# Nanobody swaps against Pseudomonas YgiN

A glutamate sits on a strand among mostly hydrophobic side chains at this site on YgiN, a Pseudomonas quinol monooxygenase. Structures here are predicted, and every binding outcome is computed from them rather than measured.

Target: MSIDIVVFFSVSAANRVELGRHFSELAAHTLNEPGCQRFEVYEQSPEAGGFALVERWQDDSAISDHMGMPYTEHFIANAKHLIEHSEVHRLTSLTRD

Starting nanobody: QVQLQESGGGLVQAGGSLRLSCAASGRTDTIFAMGWFRQAPGKEREFVAAITIFDGKTNYADSVKGRFTISRDNAKNTVYLQMNSLKPEDTAVYYCAAVELYGLLGYDGYWGQGTQVTVSS

Predicted structure:
């Protein structure tokens, strides 16, 4: 059964462009993972100032593989300090079979 | 919001064993990894062992490899640290830690209150 995840990230205005570049790079690599069914990055409105990451994974093992990829580790090492707060939600679709 | 509760610490002679437990409660379904850190008096907190929740992969500090084993009971949202062949240098406060996705264990996320392990010679 696939796993849906949404993560909200807050960021200061000063760090928004740099963080967005990191997200774009992460997404470009992540979409090639066999277990990745969705990996989309959204910028919130300028007033809200953050990002949303919308993910779908084949199973828990796919998530674990993703977290161990070199580009994911690079993101954590180099981009995480730009993030003020993150909020992770594991979801079940109300409308998808 | 995750709360971590350690138990199982105590006083033991060198060569002995202890098993630490850490029970997670609250919104635990986003926890990616749990583990143990320890802090001896006057020293910085150091990594001991970790387990990824999703696939059970483990990692250990070199100083405890072969002596300590981390495991998880998924039904109880609890991780265990079996500590065998204990040495006086293992004496420390042991802290349970947990982290959500994209977090770095030991730097982000949640901590327990700590449990004292004392190994006498």
């Amino acid at each position: 059964m696939s796993i849906d995840i949404v993560v909200f990230f807050s960021v200061s205005a000063a760090n928004r462009v740099e963080l967005g570049r990191h997200f774009s790079e992460l997404a470009a690599h992540t979409l090639n993972e066999p277990g990745c069914q969705r990996f989309e990055v959204y910028e919130q409105s300028p007033e809200a100032g953050g990002f949303a990451l919308v993910e779908r994974w084949q199973d828990d093992s796919a998530i674990s593989d993703h977290m161990g990829m070199p580009y994911t580790e690079h993101f954590i090492a180099n981009a995480k300090h730009l993030i003020e707060h993150s909020e992770v939600h594991r979801l079940t679709s109300l409308t998808r079979d | 919001q995750v709360q971590l509760q350690e138990s199982g610490g105590g006083l033991v002679q060198a060569g002995g064993s202890l098993r630490l437990s850490c029970a997670a409660s609250g919104r635990t379904d986003t926890i990616f990894a749990m583990g143990w850190f320890r802090q001896a008096p006057g020293k910085e907190r150091e990594f001991v062992a970790a387990i990824t929740i999703f696939d059970g992969k483990t990692n250990y500090a070199d100083s405890v490899k072969g002596r300590f084993t981390i495991s998880r009971d998924n039904a109880k949202n609890t991780v265990y640290l079996q500590m065998n062949s204990l040495k006086p240098e293992d004496t420390a406060v042991y802290y349970c830690a947990a982290v959500e996705l994209y977090g770095l264990l030991g730097y982000d996320g949640y901590w327990g209150q700590g449990t004292q392990v004392t190994v006498s010679s």

Numbering runs sequentially along each chain, not by an antibody scheme. The nanobody's CDR3 Tyr102 hydrogen-bonds to that glutamate, target Glu55, and to target His66. All swaps are in the nanobody, and each mutant is built on and compared with the reference, the best design so far.

## Mutant 1

Checked in silico, Phe32Asn + Leu101Tyr looks like a large binding downgrade. In the reference, CDR1 Phe32 rests on target Ser64 and Met67, and CDR3 Leu101 on Ile5, Ile63, Met67 and Val88. The mutant has no reliable pose; both swaps plausibly disturb this largely hydrophobic packing.

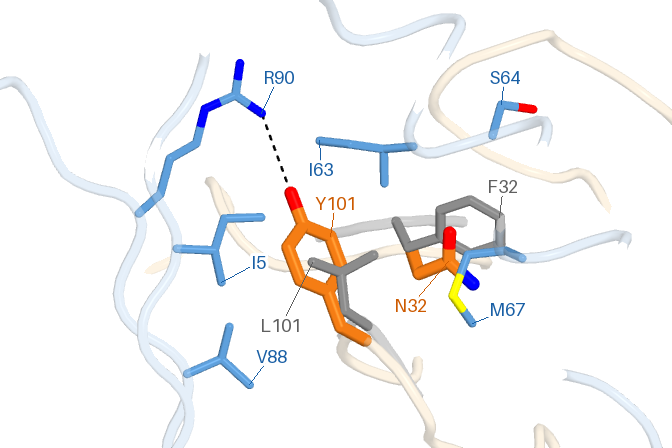
Leu101Tyr + Phe32Asn near target Ile5, Ile63, Met67 and Val88, with old side chains gray, new ones orange and target residues blue. Throughout, dashed lines are the polar contacts of just the one model drawn; only those that persist from model to model count as bonds in the text.

## Mutant 2

The Phe32Tyr + Thr52Ile variant is predicted to bind better and becomes the reference. Tyr32 keeps an aromatic ring on target Met67, while CDR2 position 52 only grazes Ser64 either way. Nanobody Leu104 gains packing on target Ile76, which may help, but neither swap can be credited alone.

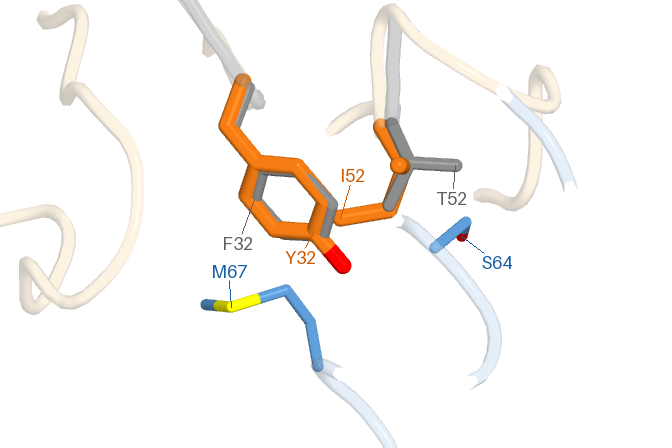
Phe32Tyr + Thr52Ile beside target Ser64 and Met67.

## Mutant 3

Relative to the reference, Thr30Asn + Tyr102Phe is expected to bind far worse. No dependable pose emerges. CDR1 Thr30 lies on target Val88, His89 and Arg90 in the reference. Phenylalanine keeps the ring at 102 but lacks the hydroxyl, so losing the bonds to target Glu55 and His66 is a likely cause.

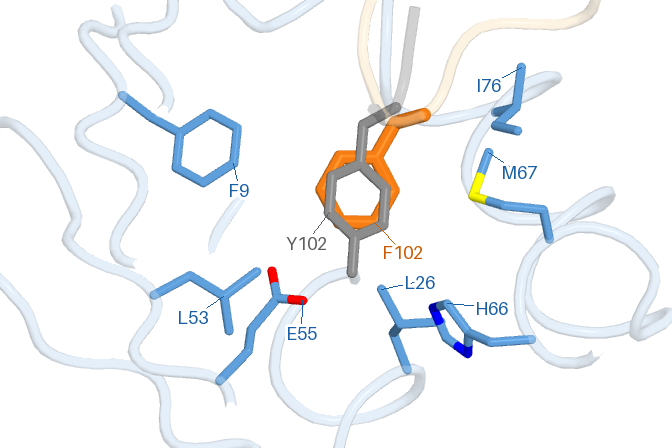
Tyr102Phe with target Leu53, Glu55, His66 and Met67.

## Mutant 4

In silico, Thr30Tyr + Asp55Thr looks like a steep drop in binding. The model cannot place it confidently. Tyrosine may crowd the target strand at Val88, and threonine may not reproduce the hydrogen bond from CDR2 Asp55 to target Ser64.

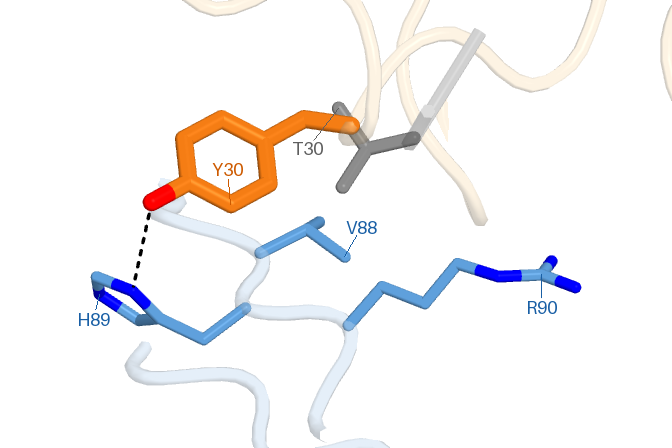
Thr30Tyr beside target Val88, His89 and Arg90.

## Mutant 5

The Phe54Gly + Tyr107Glu variant is a keeper, predicted to bind far better, and is the new reference. CDR3 Glu107 forms a salt bridge with target Lys80, where tyrosine made no lasting contact. CDR2 Gly54 gives up the ring's packing on target Asp60 and Ile63.

Meanwhile, nanobody Lys57 gains a hydrogen bond to Ser64 and a salt bridge to Asp65, and Tyr32 reaches Ile63, although CDR1 loosens on the target strand. Removing the ring may let CDR2 settle against the helix, but the swaps' contributions are not separated.

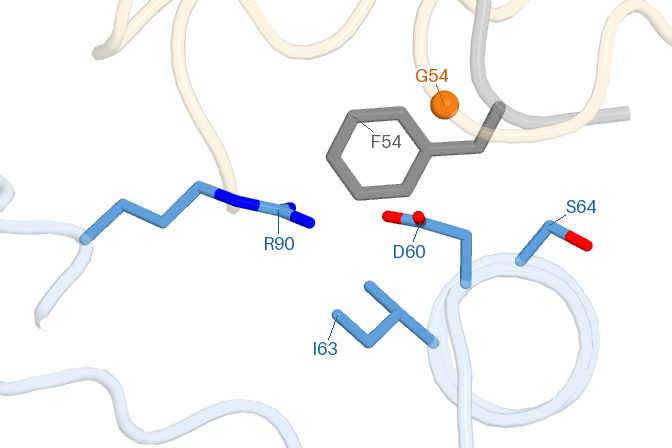
Phe54Gly near target Asp60, Ile63 and Ser64.

## Mutant 6

Against the reference, Lys57Tyr + Tyr102Ile is predicted to bind much worse. It yields no trustworthy pose. Tyrosine at 57 cannot form the salt bridge to target Asp65, and isoleucine at 102 cannot hydrogen-bond to target Glu55 or His66.

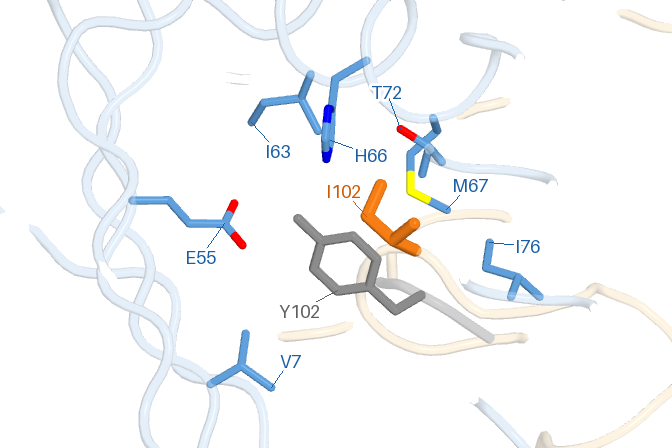
Tyr102Ile laid onto the reference pose, with target Glu55, His66 and Met67.

## Mutant 7

Checked computationally, Thr30Asp + Leu101Phe looks like a major binding downgrade. Asp30 gains a hydrogen bond to the target's Val88 backbone, but Phe101 keeps only Ile5 and Val88, losing Met67. Nanobody Tyr32 and Tyr102 also shed packing, suggesting that the larger ring displaces its neighbours.

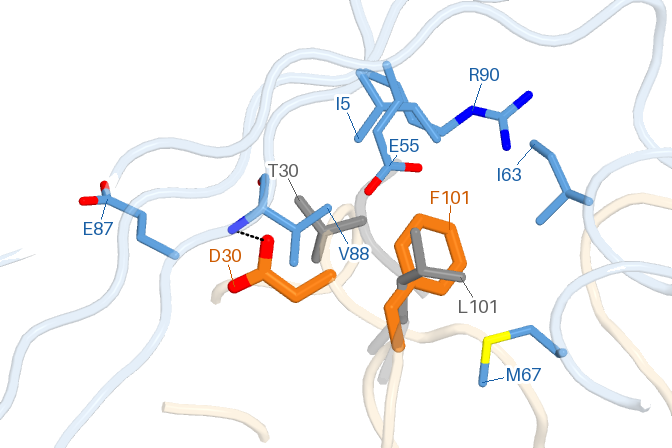
Leu101Phe + Thr30Asp with target Ile5, Met67 and Val88.

## Mutant 8

The Tyr32Trp + Asp55Tyr variant is dropped, with far weaker predicted binding. Trp32 retains target Met67 but loses Ile63 and Ser64. Tyr55 lies across Asp60, Ser61 and Ser64 without aspartate's hydrogen bond, and nanobody Lys57 loses both polar contacts. The added bulk may hold the loops off the helix.

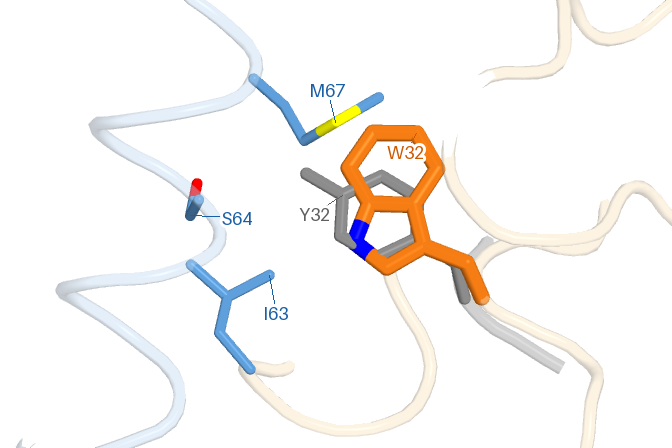
Tyr32Trp beside target Ile63, Ser64 and Met67.

## Mutant 9

Relative to the reference, Asp29Glu + Asp55Asn is expected to bind much worse. CDR1 Glu29 gains packing on target Arg90. Asn55 touches target Ser64 without hydrogen-bonding, and nanobody Lys57 loses its bond to that serine too. Despite its similar shape, the neutral amide seems a poor substitute for the carboxylate.

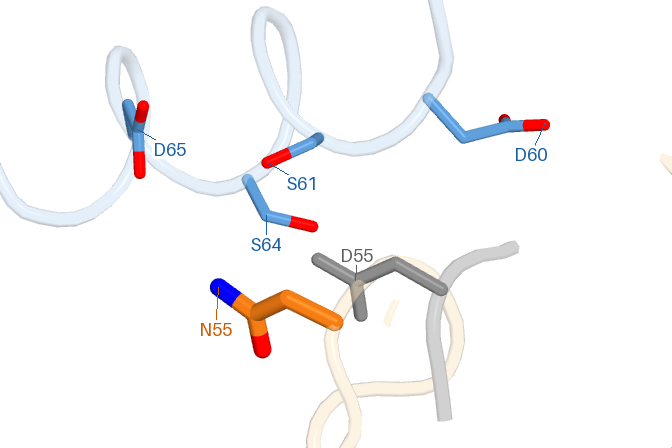
Asp55Asn with target Asp60, Ser61, Ser64 and Asp65.

## Mutant 10

In silico, Thr30Ser + Lys57Arg looks like a binding upgrade and becomes the reference. Ser30 packs on target Val88, which threonine by now only brushes. Arg57 keeps the Asp65 salt bridge, rests on Ser64 and hydrogen-bonds to the Ser61 backbone instead of Ser64. Its broad guanidinium group plausibly suits this polar helix face, though either swap may contribute.

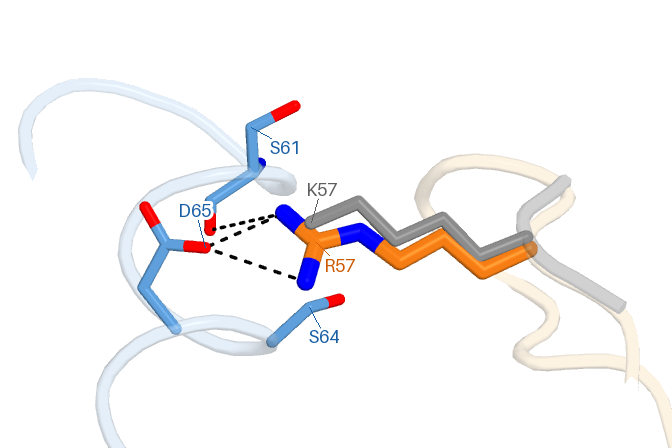
Lys57Arg with target Ser61, Ser64 and Asp65.

## Mutant 11

The Asp55Gly + Arg57Pro variant is predicted to bind far worse and is set aside. Gly55 makes no steady contact, and Pro57 merely skims target Ser64. Two hydrogen bonds and the Asp65 salt bridge disappear, probably releasing CDR2 from the helix.

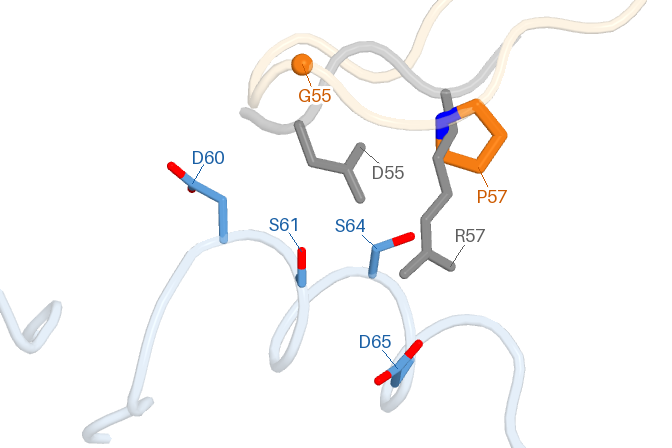
Arg57Pro + Asp55Gly with target Asp60, Ser61, Ser64 and Asp65.

## Mutant 12

Compared with the reference, Asp29Tyr + Tyr102Ser has much poorer predicted binding. No confident placement is found. Asp29 hardly touches target Arg90, so suspicion falls on position 102. Serine has a hydroxyl but is probably too short to reach target Glu55 and His66 or cover Leu53, Met67 and Thr72.

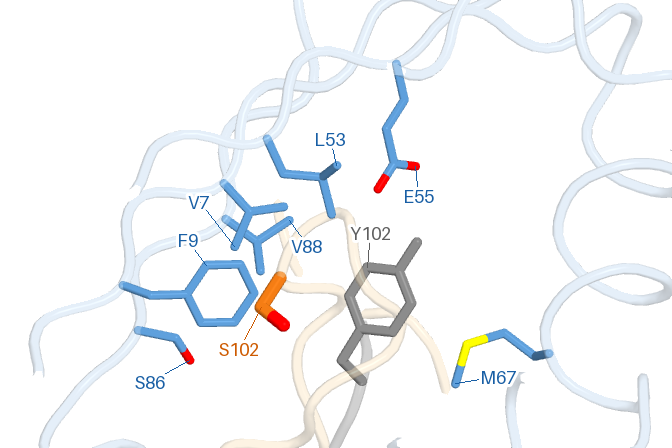
Tyr102Ser laid onto the reference pose, with target Leu53, Glu55 and Met67.

## Mutant 13

Checked in silico, Ser30Leu + Gly103Ile looks like a large loss of binding. Leu30 only grazes target Val88, and CDR3 Ile103 loses glycine's faint contact with Met67. Nanobody Arg27 and Glu100 also leave Val88, and Leu104 leaves Lys80. Larger side chains may distort either loop.

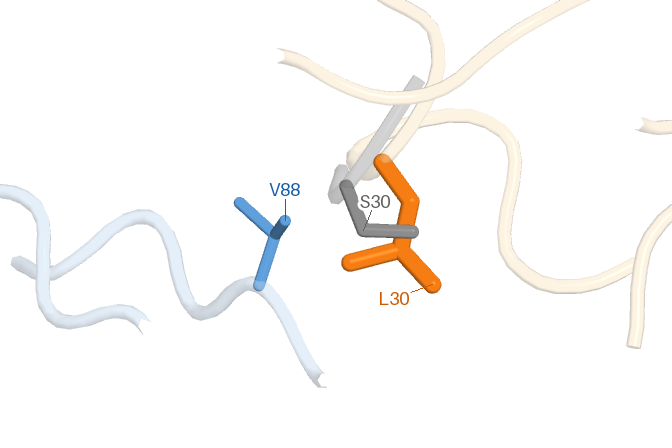
Ser30Leu beside target Val88.

## Mutant 14

The Glu107Trp + Asp108Trp variant is discarded, with binding predicted to be far weaker. Both CDR3 salt bridges to target Lys80 vanish. Trp107 finds Met67 instead, Trp108 has no stable partner, and nanobody Arg57 loses its Ser61 bond. Aromatic bulk apparently cannot replace the charge pairing.

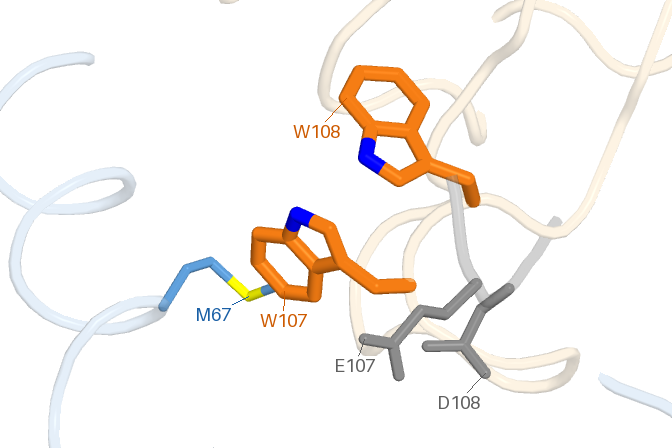
Glu107Trp + Asp108Trp near target Met67, with the old binder laid onto the new pose.

## Mutant 15

Relative to the reference, Tyr32Asn + Leu104Gln is expected to bind worse. Asn32 barely reaches target Ile63 and Met67, and CDR3 Gln104 only brushes Ile76 and Lys80, where the original residues pack. Polar amides probably cover these nonpolar surfaces less well.

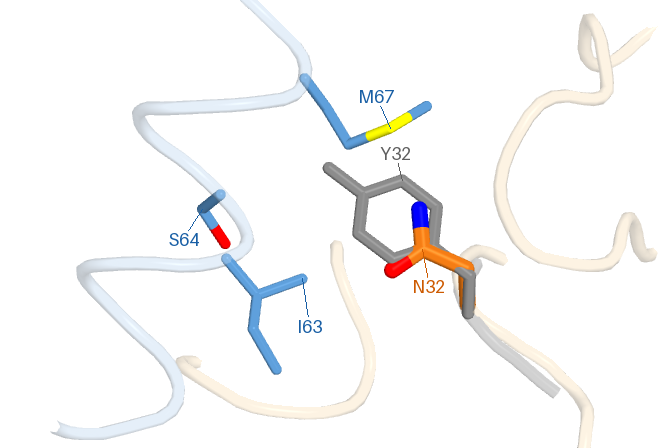
Tyr32Asn beside target Ile63, Ser64 and Met67.

## Mutant 16

In silico, Arg57Leu + Tyr102Phe looks like a severe binding downgrade. Leucine cannot make arginine's polar contacts with target Ser61 and Asp65, and phenylalanine again lacks the hydroxyl. As with every replacement of Tyr102, no reliable pose results, although each comes with a second swap.

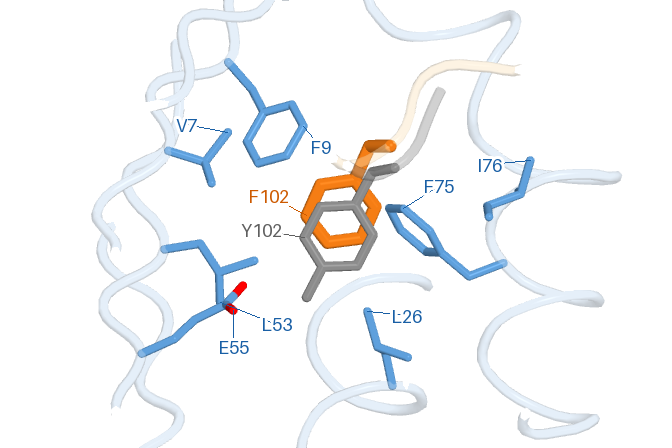
Tyr102Phe laid onto the reference pose, with target Phe9, Leu53 and Glu55.

## Mutant 17

The Glu100Tyr + Asp108Arg variant is dropped, predicted to bind far worse. CDR3 position 100 packs on target Val88 either way. Arg108 trades the Lys80 salt bridge for a hydrogen bond to the Glu84 backbone. Placing a positive charge near the lysine is the likelier problem.

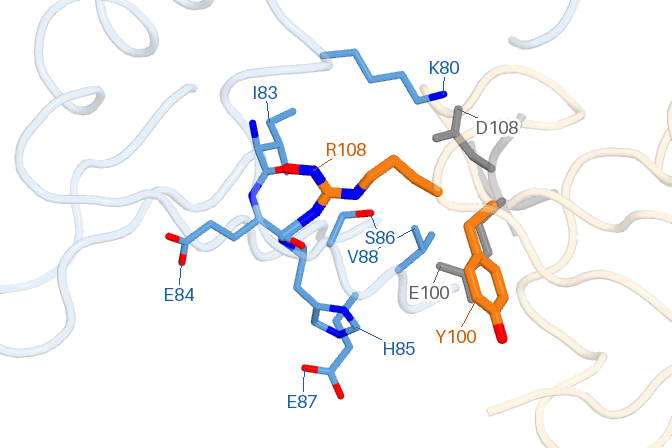
Asp108Arg + Glu100Tyr with target Lys80, Glu84 and Val88.

## Mutant 18

Against the reference, Arg57Tyr + Leu104Asn is expected to bind much worse. Tyr57 holds none of arginine's contacts with target Ser61, Ser64 and Asp65, while Asn104 scarcely touches Ile76 and Lys80. Losing charge pairing and hydrophobic packing together probably explains the fall.

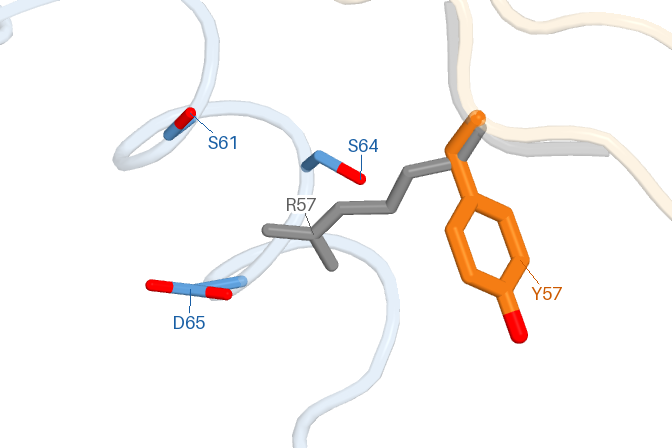
Arg57Tyr with target Ser61, Ser64 and Asp65.

## Mutant 19

Checked computationally, Gly54Leu + Leu101Ile looks like a large binding downgrade. Leu54 packs on target Asp60 and Ile63, as phenylalanine does in the starting design, but nanobody Tyr32 loses Ile63 and Arg57 loses its Ser61 bond. Ile101 keeps Met67 while leaving Ile5 and Val88. Both bulk at 54 and altered branching at 101 may spoil the fit.

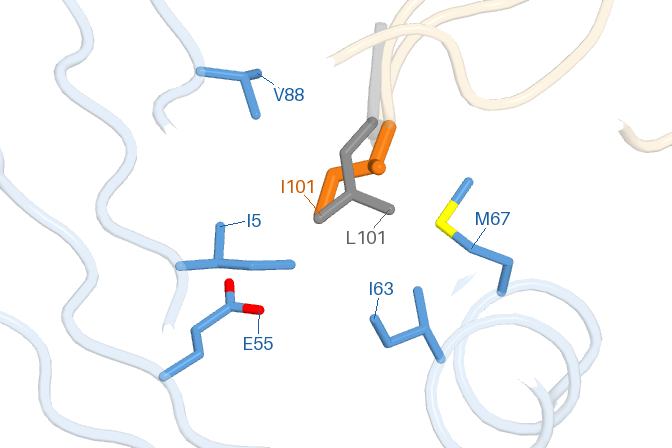
Leu101Ile with target Ile5, Met67 and Val88.

## Best design

The best design is mutant 10, carrying Thr30Ser + Phe32Tyr + Thr52Ile + Phe54Gly + Lys57Arg + Tyr107Glu. Its interface is confidently modelled, and it is predicted to bind far better than the start.

Sequence: QVQLQESGGGLVQAGGSLRLSCAASGRTDSIYAMGWFRQAPGKEREFVAAIIIGDGRTNYADSVKGRFTISRDNAKNTVYLQMNSLKPEDTAVYYCAAVELYGLLGEDGYWGQGTQVTVSS

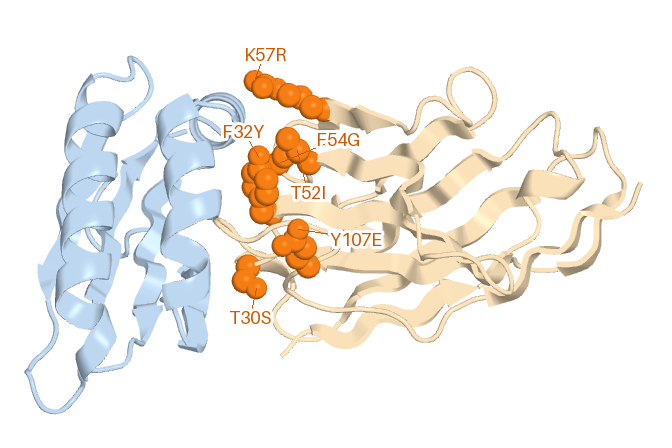
The final complex, with the target pale blue, the nanobody pale orange and side chains that differ from the start as orange spheres.

## What the target wants

Because swaps come in pairs, single-position preferences are inferences. In CDR3, the predictions favor Tyr102, whose ring packs on target Leu53 and Met67 while its hydroxyl meets Glu55 and His66. They favor leucine at 101 for target Ile5, Met67 and Val88, leucine at 104 for Ile76, and acids at 107 and 108 for Lys80.

In CDR2, they favor Asp55 for target Ser64, a positive residue at 57 for Asp65, with arginine in the best design, and glycine at 54. In CDR1, they favor tyrosine at 32 over target Ile63 and Met67, and a small serine at 30 beside Val88.

The predictions argue against replacing Tyr102, removing the charges at 55, 57 or 108, putting polar amides at 32 or 104, and adding bulk at 30, 54, 101 or 103. An extra local contact often comes with losses elsewhere, so the whole interface needs checking after each swap.